The target is the autoinducer 2-degrading protein LsrG from Alphaproteobacteria: MYAVCVTFHIRPDAFDKFLRRMHQQADDSLSKEEGCHRFDVCHDGGLSSAIFLYELYEDRRAFELHSESEHFLAFDAEVSGWTLKKEVSTFENVRPGGP

The starting binder is a 126-residue nanobody: QVQLVESGGGLVQAGGSLRLSCAASGRTDGIGSMGWYRQAPGKQRELVAAITSSGRTNYGDFVKGRFTISRGNAKNTVYLQMNSLSVEDTAVYYCAASNWEFKNNGGLFGSLYKYWGQGTQVTVSS

Predicted complex (target, then binder):
Amino acid sequence: MYAVCVTFHIRPDAFDKFLRRMHQQADDSLSKEEGCHRFDVCHDGGLSSAIFLYELYEDRRAFELHSESEHFLAFDAEVSGWTLKKEVSTFENVRPGGP
Amino acid sequence: QVQLVESGGGLVQAGGSLRLSCAASGRTDGIGSMGWYRQAPGKQRELVAAITSSGRTNYGDFVKGRFTISRGNAKNTVYLQMNSLSVEDTAVYYCAASNWEFKNNGGLFGSLYKYWGQGTQVTVSS
């Protein structure tokens, strides 16, 4: 298992449309990528204008394929103008906490 | 919107050293992680070194302590000190920058680097 934790810091005036687009990207990853096991989208309703992602992949290669996929690249291009900062942490040691 | 310009490449004897520099210009306020990749003829592009804006570094396995990446005061300039060079280090070296900040793995994947320099040739003679 390979975990990827992402924080987006978003322009406040773009938070709602970013969130809608983010939900679509989560759905695309789960439906189109065999190696994507979990894609959680977490936020505080826009109070901090930030979105946290918890993503779980089969292995590092599965995340590499995600990062090269057409649906991810389209998402990344679309949200780039709304994004102030992107932070990512990766973890190779994961004890999954449920089904 | 971001331009990367490499310098410091050239011809060097085996066992020698080179220092590569990369300067970013344009809309640099969105740059997070920066790094160096290389590509030899007929080979895939490979990570040499990466560095976050906080100074965390990551190196390709082939580096084996011979190279050191560093980042200038304004965080828009990166350097690669290359020591103990061998013929196998002959390649075009590319500077790359990402709008992502790779907090615990600075050289994750080339596809997350949006901005690329034109490259600088490093040639190591035996």
């Amino acid at each position: 298992m390979y975990a990827v934790c992402v924080t987006f810091h978003i322009r406040p005036d773009a938070f709602d449309k970013f969130l809608r687009r983010m939900h679509q990207q989560a759905d695309d990853s789960l439906s189109k990528e065999e190696g994507c096991h979990r894609f959680d989208v977490c936020h505080d309703g826009g109070l901090s204008s930030a979105i946290f992602l918890y993503e779980l992949y089969e292995d590092r290669r599965a995340f590499e394929l995600h990062s090269e996929s057409e649906h991810f690249l389209a998402f990344d291009a679309e949200v780039s103008g709304w994004t102030l900062k992107k932070e990512v942490s990766t973890f190779e040691n994961v004890r999954p906490g449920g089904p | 919107q971001v331009q990367l310009v490499e310098s410091g490449g050239g011809l060097v004897q085996a066992g020698g050293s080179l220092r590569l520099s990369c300067a970013a210009s344009g809309r640099t306020d969105g740059i997070g992680s920066m790094g160096w990749y290389r590509q030899a003829p007929g080979k895939q592009r490979e990570l040499v070194a990466a560095i976050t804006s906080s100074g965390r570094t990551n190196y390709g396995d082939f580096v084996k302590g011979r190279f050191t990446i560093s980042r200038g005061n304004a965080k828009n300039t990166v350097y690669l000190q290359m020591n103990s060079l061998s013929v196998e280090d002959t390649a075009v070296y590319y500077c790359a920058a990402s709008n992502w900040e790779f907090k615990n793995n600075g050289g994750l994947f080339g596809s997350l680097y949006k901005y690329w320099g034109q490259g600088t040739q490093v040639t190591v003679s035996s």

The site combines target strand residues, notably Val6 and Lys85 to Phe91, with a helical surface that includes Phe63, Glu64, Ser67 and Phe72. The nanobody reaches both through its CDR3 loop. Numbering runs sequentially along each chain and follows no antibody scheme. All structures and binding outcomes here are predictions, with no measurements behind them.

Each mutant is compared with the parent sequence, the best design so far, which is replaced only when a mutant beats it.

## Mutant 1: Asn104→Phe

Problem: Binder Asn104 lies against target Ser89 and Thr90 and hydrogen-bonds to the Thr90 backbone. How does phenylalanine fare here?

Solution: The mutant is predicted to bind more weakly. No reliable pose emerges, but the ring may fit poorly where a small amide sat.

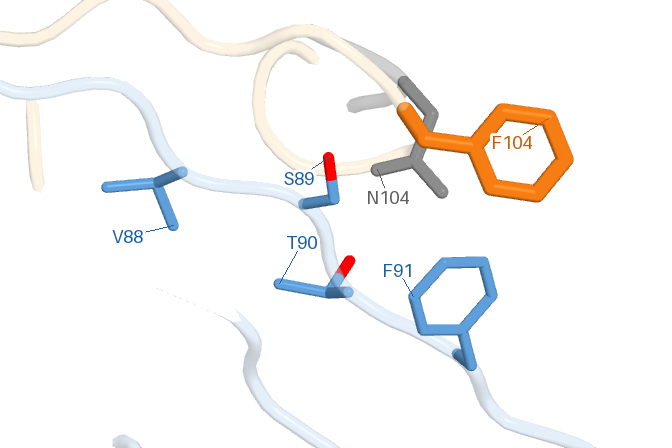
Asn104→Phe, with the old side chain gray, the new one orange and target Val88 to Phe91 blue. Throughout, dashed lines are the polar contacts of just the one model drawn; the discussion ignores those that don't recur across predictions.

## Mutant 2: Trp100→Leu

Problem: Binder Trp100 touches target Val6, Phe72, Lys86 and Val88. What happens with leucine, a smaller hydrophobic residue?

Solution: It comes out behind in the prediction, without a dependable pose. Leucine probably covers too little of this largely nonpolar patch.

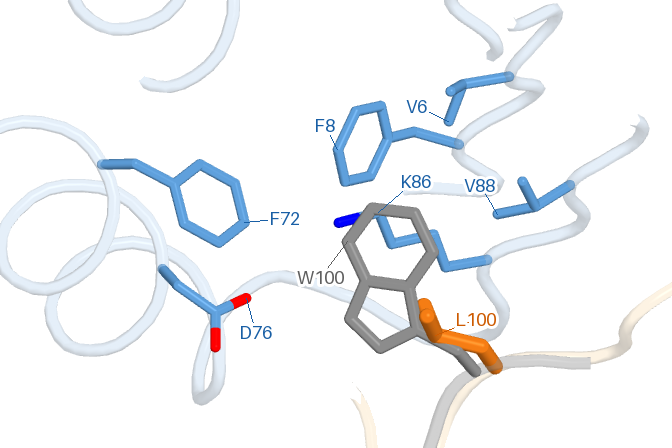
Trp100→Leu among target Val6, Phe72, Lys86 and Val88.

## Mutant 3: Trp100→Asn

Problem: What if the same tryptophan gives up its place on that patch to polar asparagine?

Solution: Predicted binding is again weaker, and the placement uncertain. Together, the two substitutions suggest that the patch needs a broad hydrophobic surface.

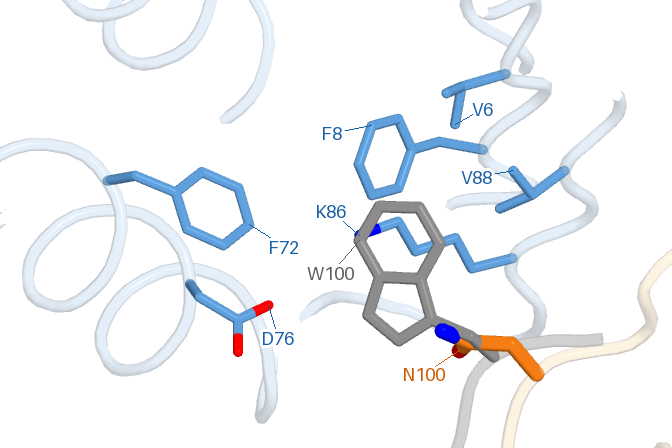
Trp100→Asn among target Val6, Phe72, Lys86 and Val88.

## Mutant 4: Glu101→Leu

Problem: Binder Glu101 rests on target Glu87 and forms backbone-to-backbone hydrogen bonds with Lys86 and Val88. What does leucine do?

Solution: The mutant falls far behind in the prediction and has no trustworthy pose. Leucine carries the same backbone groups, so those bonds alone do not explain the loss.

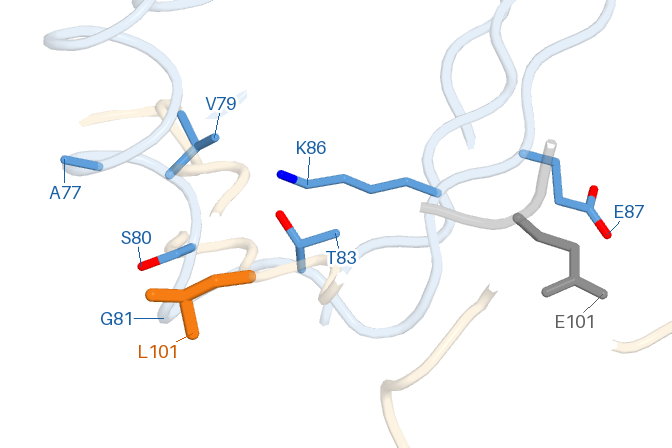
Glu101→Leu laid onto the parent's pose, near target Thr83, Lys86 and Glu87.

## Mutant 5: Ser111→Tyr

Problem: Binder Ser111 hydrogen-bonds to target Ser67. How does the much larger tyrosine compare?

Solution: Predicted binding is about unchanged. Tyrosine trades the hydrogen bond for contact with target Phe63 and Glu64, while binder Phe109 loses touch with Phe63. The gains and losses may cancel.

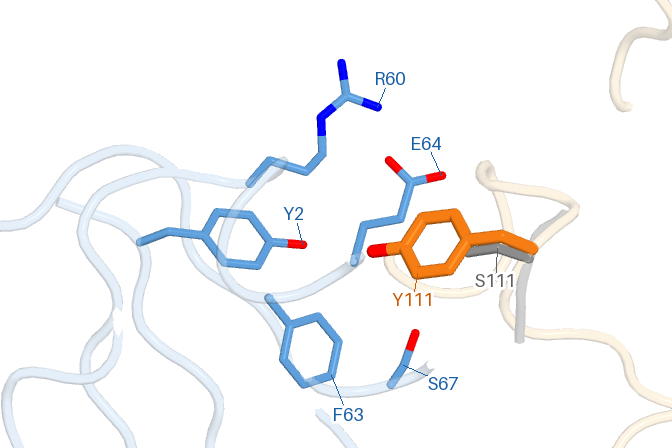
Ser111→Tyr near target Phe63, Glu64 and Ser67, with the old binder laid onto the new pose.

## Mutant 6: Asn99→Asp

Problem: Binder Asn99 lies against target Lys86. What follows from aspartate, similar in shape but negatively charged?

Solution: This mutant is predicted to bind far more tightly and becomes the parent sequence. Asp99 keeps the contact and adds a salt bridge to Lys86, while binder Trp100 now reaches target Glu87. The new charge pair probably outweighs any repulsion from nearby target Asp76.

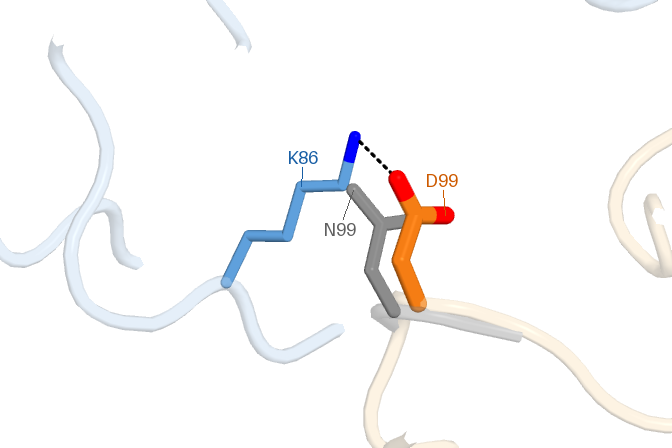
Asn99→Asp beside target Lys86.

## Mutant 7: Phe109→Leu

Problem: In the new parent sequence, binder Phe109 touches target Tyr2, Arg60, Phe63 and Thr90. What does swapping in leucine do?

Solution: The two come out roughly level in the prediction. Leucine retains only Phe63 and Thr90, and binder Leu108 and Leu112 rearrange their contacts. The aromatic ring appears dispensable.

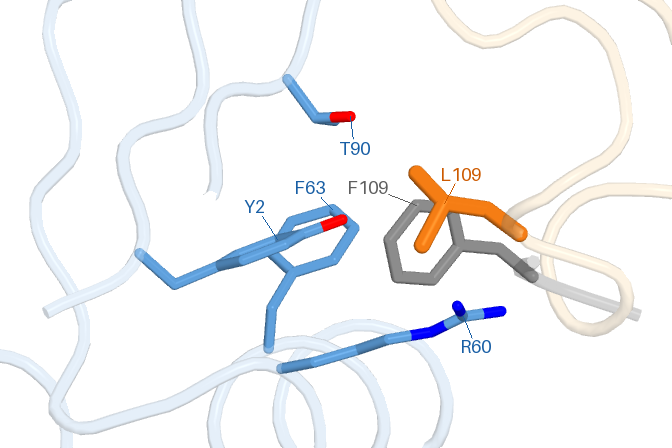
Phe109→Leu with target Tyr2, Arg60, Phe63 and Thr90.

## Mutant 8: Glu101→Tyr

Problem: Binder Glu101 still pairs with the backbone of target Lys86 and Val88 and touches Glu87. How does tyrosine fare?

Solution: Predicted binding is far weaker, with no convincing pose. Since leucine also does poorly, glutamate's charge or flexibility may matter, though the contacts leave the cause open.

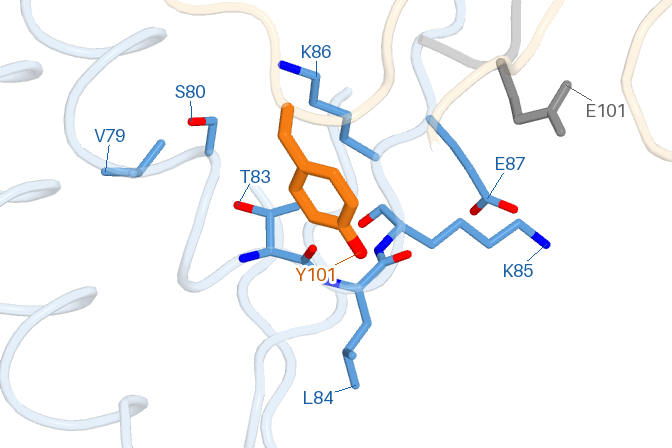
Glu101→Tyr laid onto the parent's pose, near target Lys85, Lys86 and Glu87.

## Mutant 9: Gly32→Gln

Problem: Binder Gly32, in CDR1, makes no lasting contact with the target. What does a glutamine side chain change?

Solution: The prediction hardly moves, so glycine stays. Gln32 only grazes target Lys85, perhaps too lightly to matter in this parent sequence, and binder Leu108 loses contact with target Arg60.

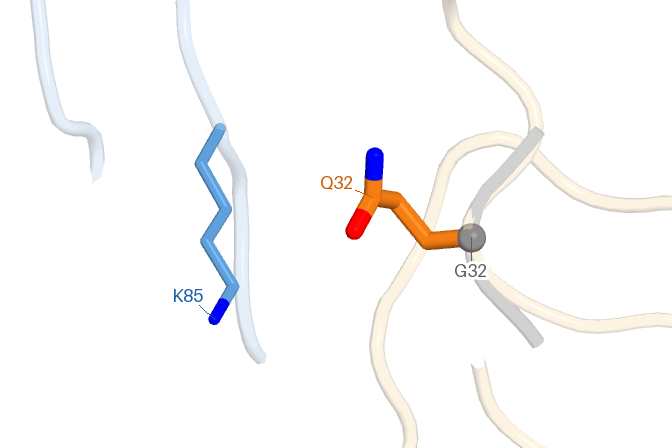
Gly32→Gln near target Lys85.

## Mutant 10: Asn104→Gly

Problem: Binder Asn104 touches target Ser89 and bonds to the Thr90 backbone. What if its side chain is removed?

Solution: The mutant is predicted to bind far more weakly. Gly104 has no stable contact, and binder Asn105 also loses its hydrogen bond to target Thr90, although binder Lys103 gains a salt bridge to target Glu87. Asn104 probably anchors this stretch of the loop.

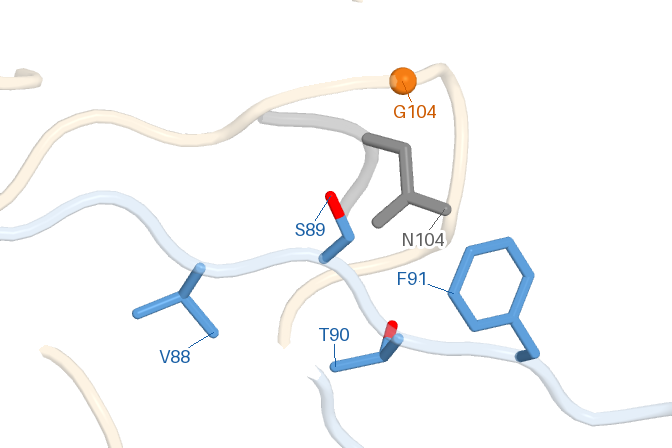
Asn104→Gly beside target Val88 to Phe91.

## Mutant 11: Ser111→Pro

Problem: What happens when proline replaces binder Ser111, the hydrogen-bond partner of target Ser67?

Solution: It comes out far behind in the prediction. Pro111 touches target Glu64 and the binder shifts. Its Lys103 gains a salt bridge to target Glu87, but its Asp99 loses target Lys86 and its Trp100 loses target Val6. Tyrosine gives up the Ser67 bond without penalty, so proline's constrained backbone is the likelier cause.

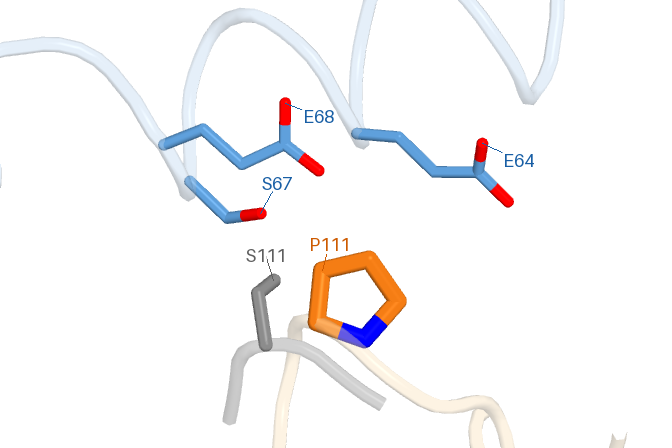
Ser111→Pro with target Glu64, Ser67 and Glu68.

## Mutant 12: Phe109→Pro

Problem: Binder Phe109 contacts target Tyr2, Arg60, Phe63 and Thr90. How does proline fare at this position?

Solution: The mutant is predicted to bind more tightly and becomes the parent sequence. Pro109 keeps Phe63 and Thr90, binder Lys103 forms a salt bridge to target Glu87, and binder Leu112 reaches Phe63. Binder Phe102, Asn105 and Leu108 each lose a contact. Leucine at 109 touches the same two residues without benefit, so proline may help by shaping the loop.

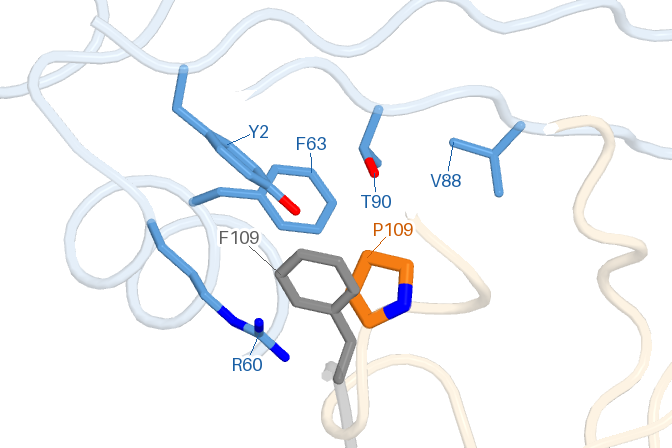
Phe109→Pro with target Tyr2, Arg60, Phe63 and Thr90.

## Mutant 13: Asn104→Thr

Problem: Binder Asn104 still meets target Ser89 and bonds to the Thr90 backbone. How does threonine, also small and polar, compare?

Solution: Threonine comes out behind in the prediction. It keeps both interactions and adds contact with target Phe91, so the contacts do not explain the result. Its branched shape may suit the loop less well.

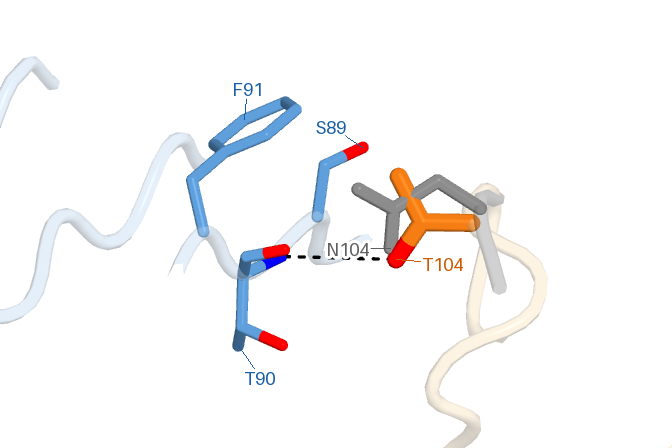
Asn104→Thr beside target Ser89, Thr90 and Phe91.

## Mutant 14: Gly32→Gln

Problem: With Pro109 in place, binder Gly32 still has no regular partner on the target. What does glutamine do in this setting?

Solution: It comes out ahead in the prediction and joins the parent sequence. Gln32 again only brushes target Lys85, but binder Glu101 now forms a salt bridge with that lysine, while also lying near the like-charged target Glu87. Binder Asp99 is no longer close to target Asp76. The benefit seems indirect and dependent on the rest of the binder.

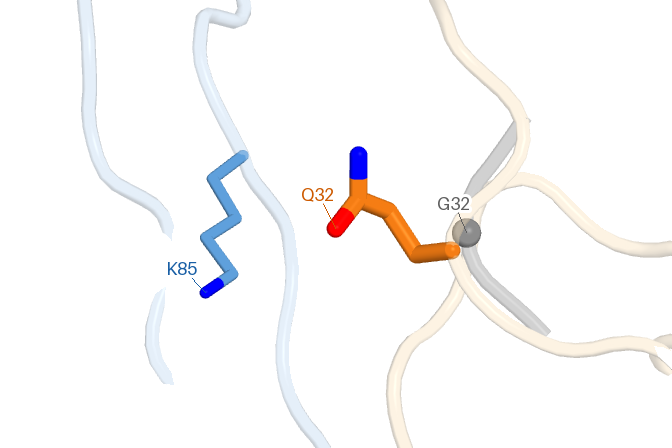
Gly32→Gln near target Lys85.

## Mutant 15: Gly107→Arg

Problem: Binder Gly107 makes only faint contact with target Thr90. What does a long, positive arginine do there?

Solution: Predicted binding becomes far weaker. Arg107 finds no consistent partner, and the contacts offer little explanation. The loop may need glycine's small size or backbone freedom.

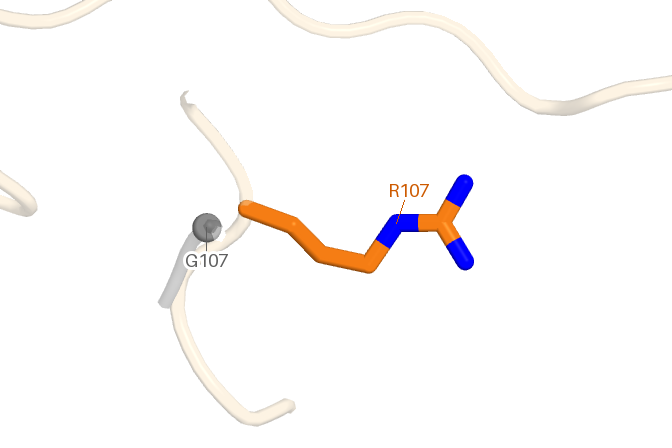
Gly107→Arg, with no target residue close enough to draw.

## Mutant 16: Pro109→His

Problem: Binder Pro109 sits against target Phe63 and Thr90. How does histidine compare?

Solution: The mutant is predicted to bind more weakly, even though histidine reaches target Tyr2, Arg60, Phe63 and Glu64. This fits the idea that loop shape matters more here than breadth of contact.

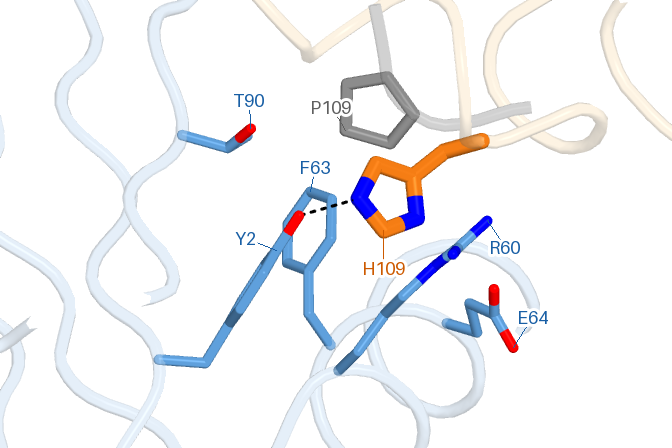
Pro109→His with target Tyr2, Arg60, Phe63, Glu64 and Thr90.

## What the target wants

The best design is mutant 14, which carries Gly32→Gln, Asn99→Asp and Phe109→Pro. Its interface is modelled with confidence, and it is predicted to bind far more tightly than the starting nanobody.

Its sequence is: QVQLVESGGGLVQAGGSLRLSCAASGRTDGIQSMGWYRQAPGKQRELVAAITSSGRTNYGDFVKGRFTISRGNAKNTVYLQMNSLSVEDTAVYYCAASDWEFKNNGGLPGSLYKYWGQGTQVTVSS

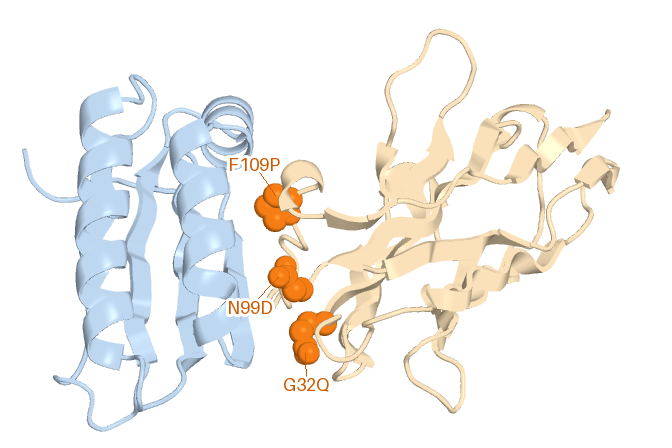
The final complex, with the target pale blue, the binder pale orange and side chains that differ from the start as orange spheres.

Along the target strand, the predictions favor a CDR3 whose residues 101 and 103 pair with the backbone of target Lys86 and Val88, supported by acidic side chains. Binder Asp99 meets target Lys86, and binder Glu101 meets target Lys85. They also favor the large aromatic Trp100 over target Val6, Phe8 and Val88, and the amide of binder Asn104 beside the target Thr90 backbone.

Near the helical surface, the predictions prefer proline at binder position 109, against target Phe63, and accept serine or tyrosine at 111. Glutamine at binder position 32 helps only in the design that already carries Pro109.

The binder substitutions they advise against are smaller residues at 100, leucine or tyrosine at 101, any of the tested replacements at 104, arginine at 107, histidine in place of Pro109, and proline at 111.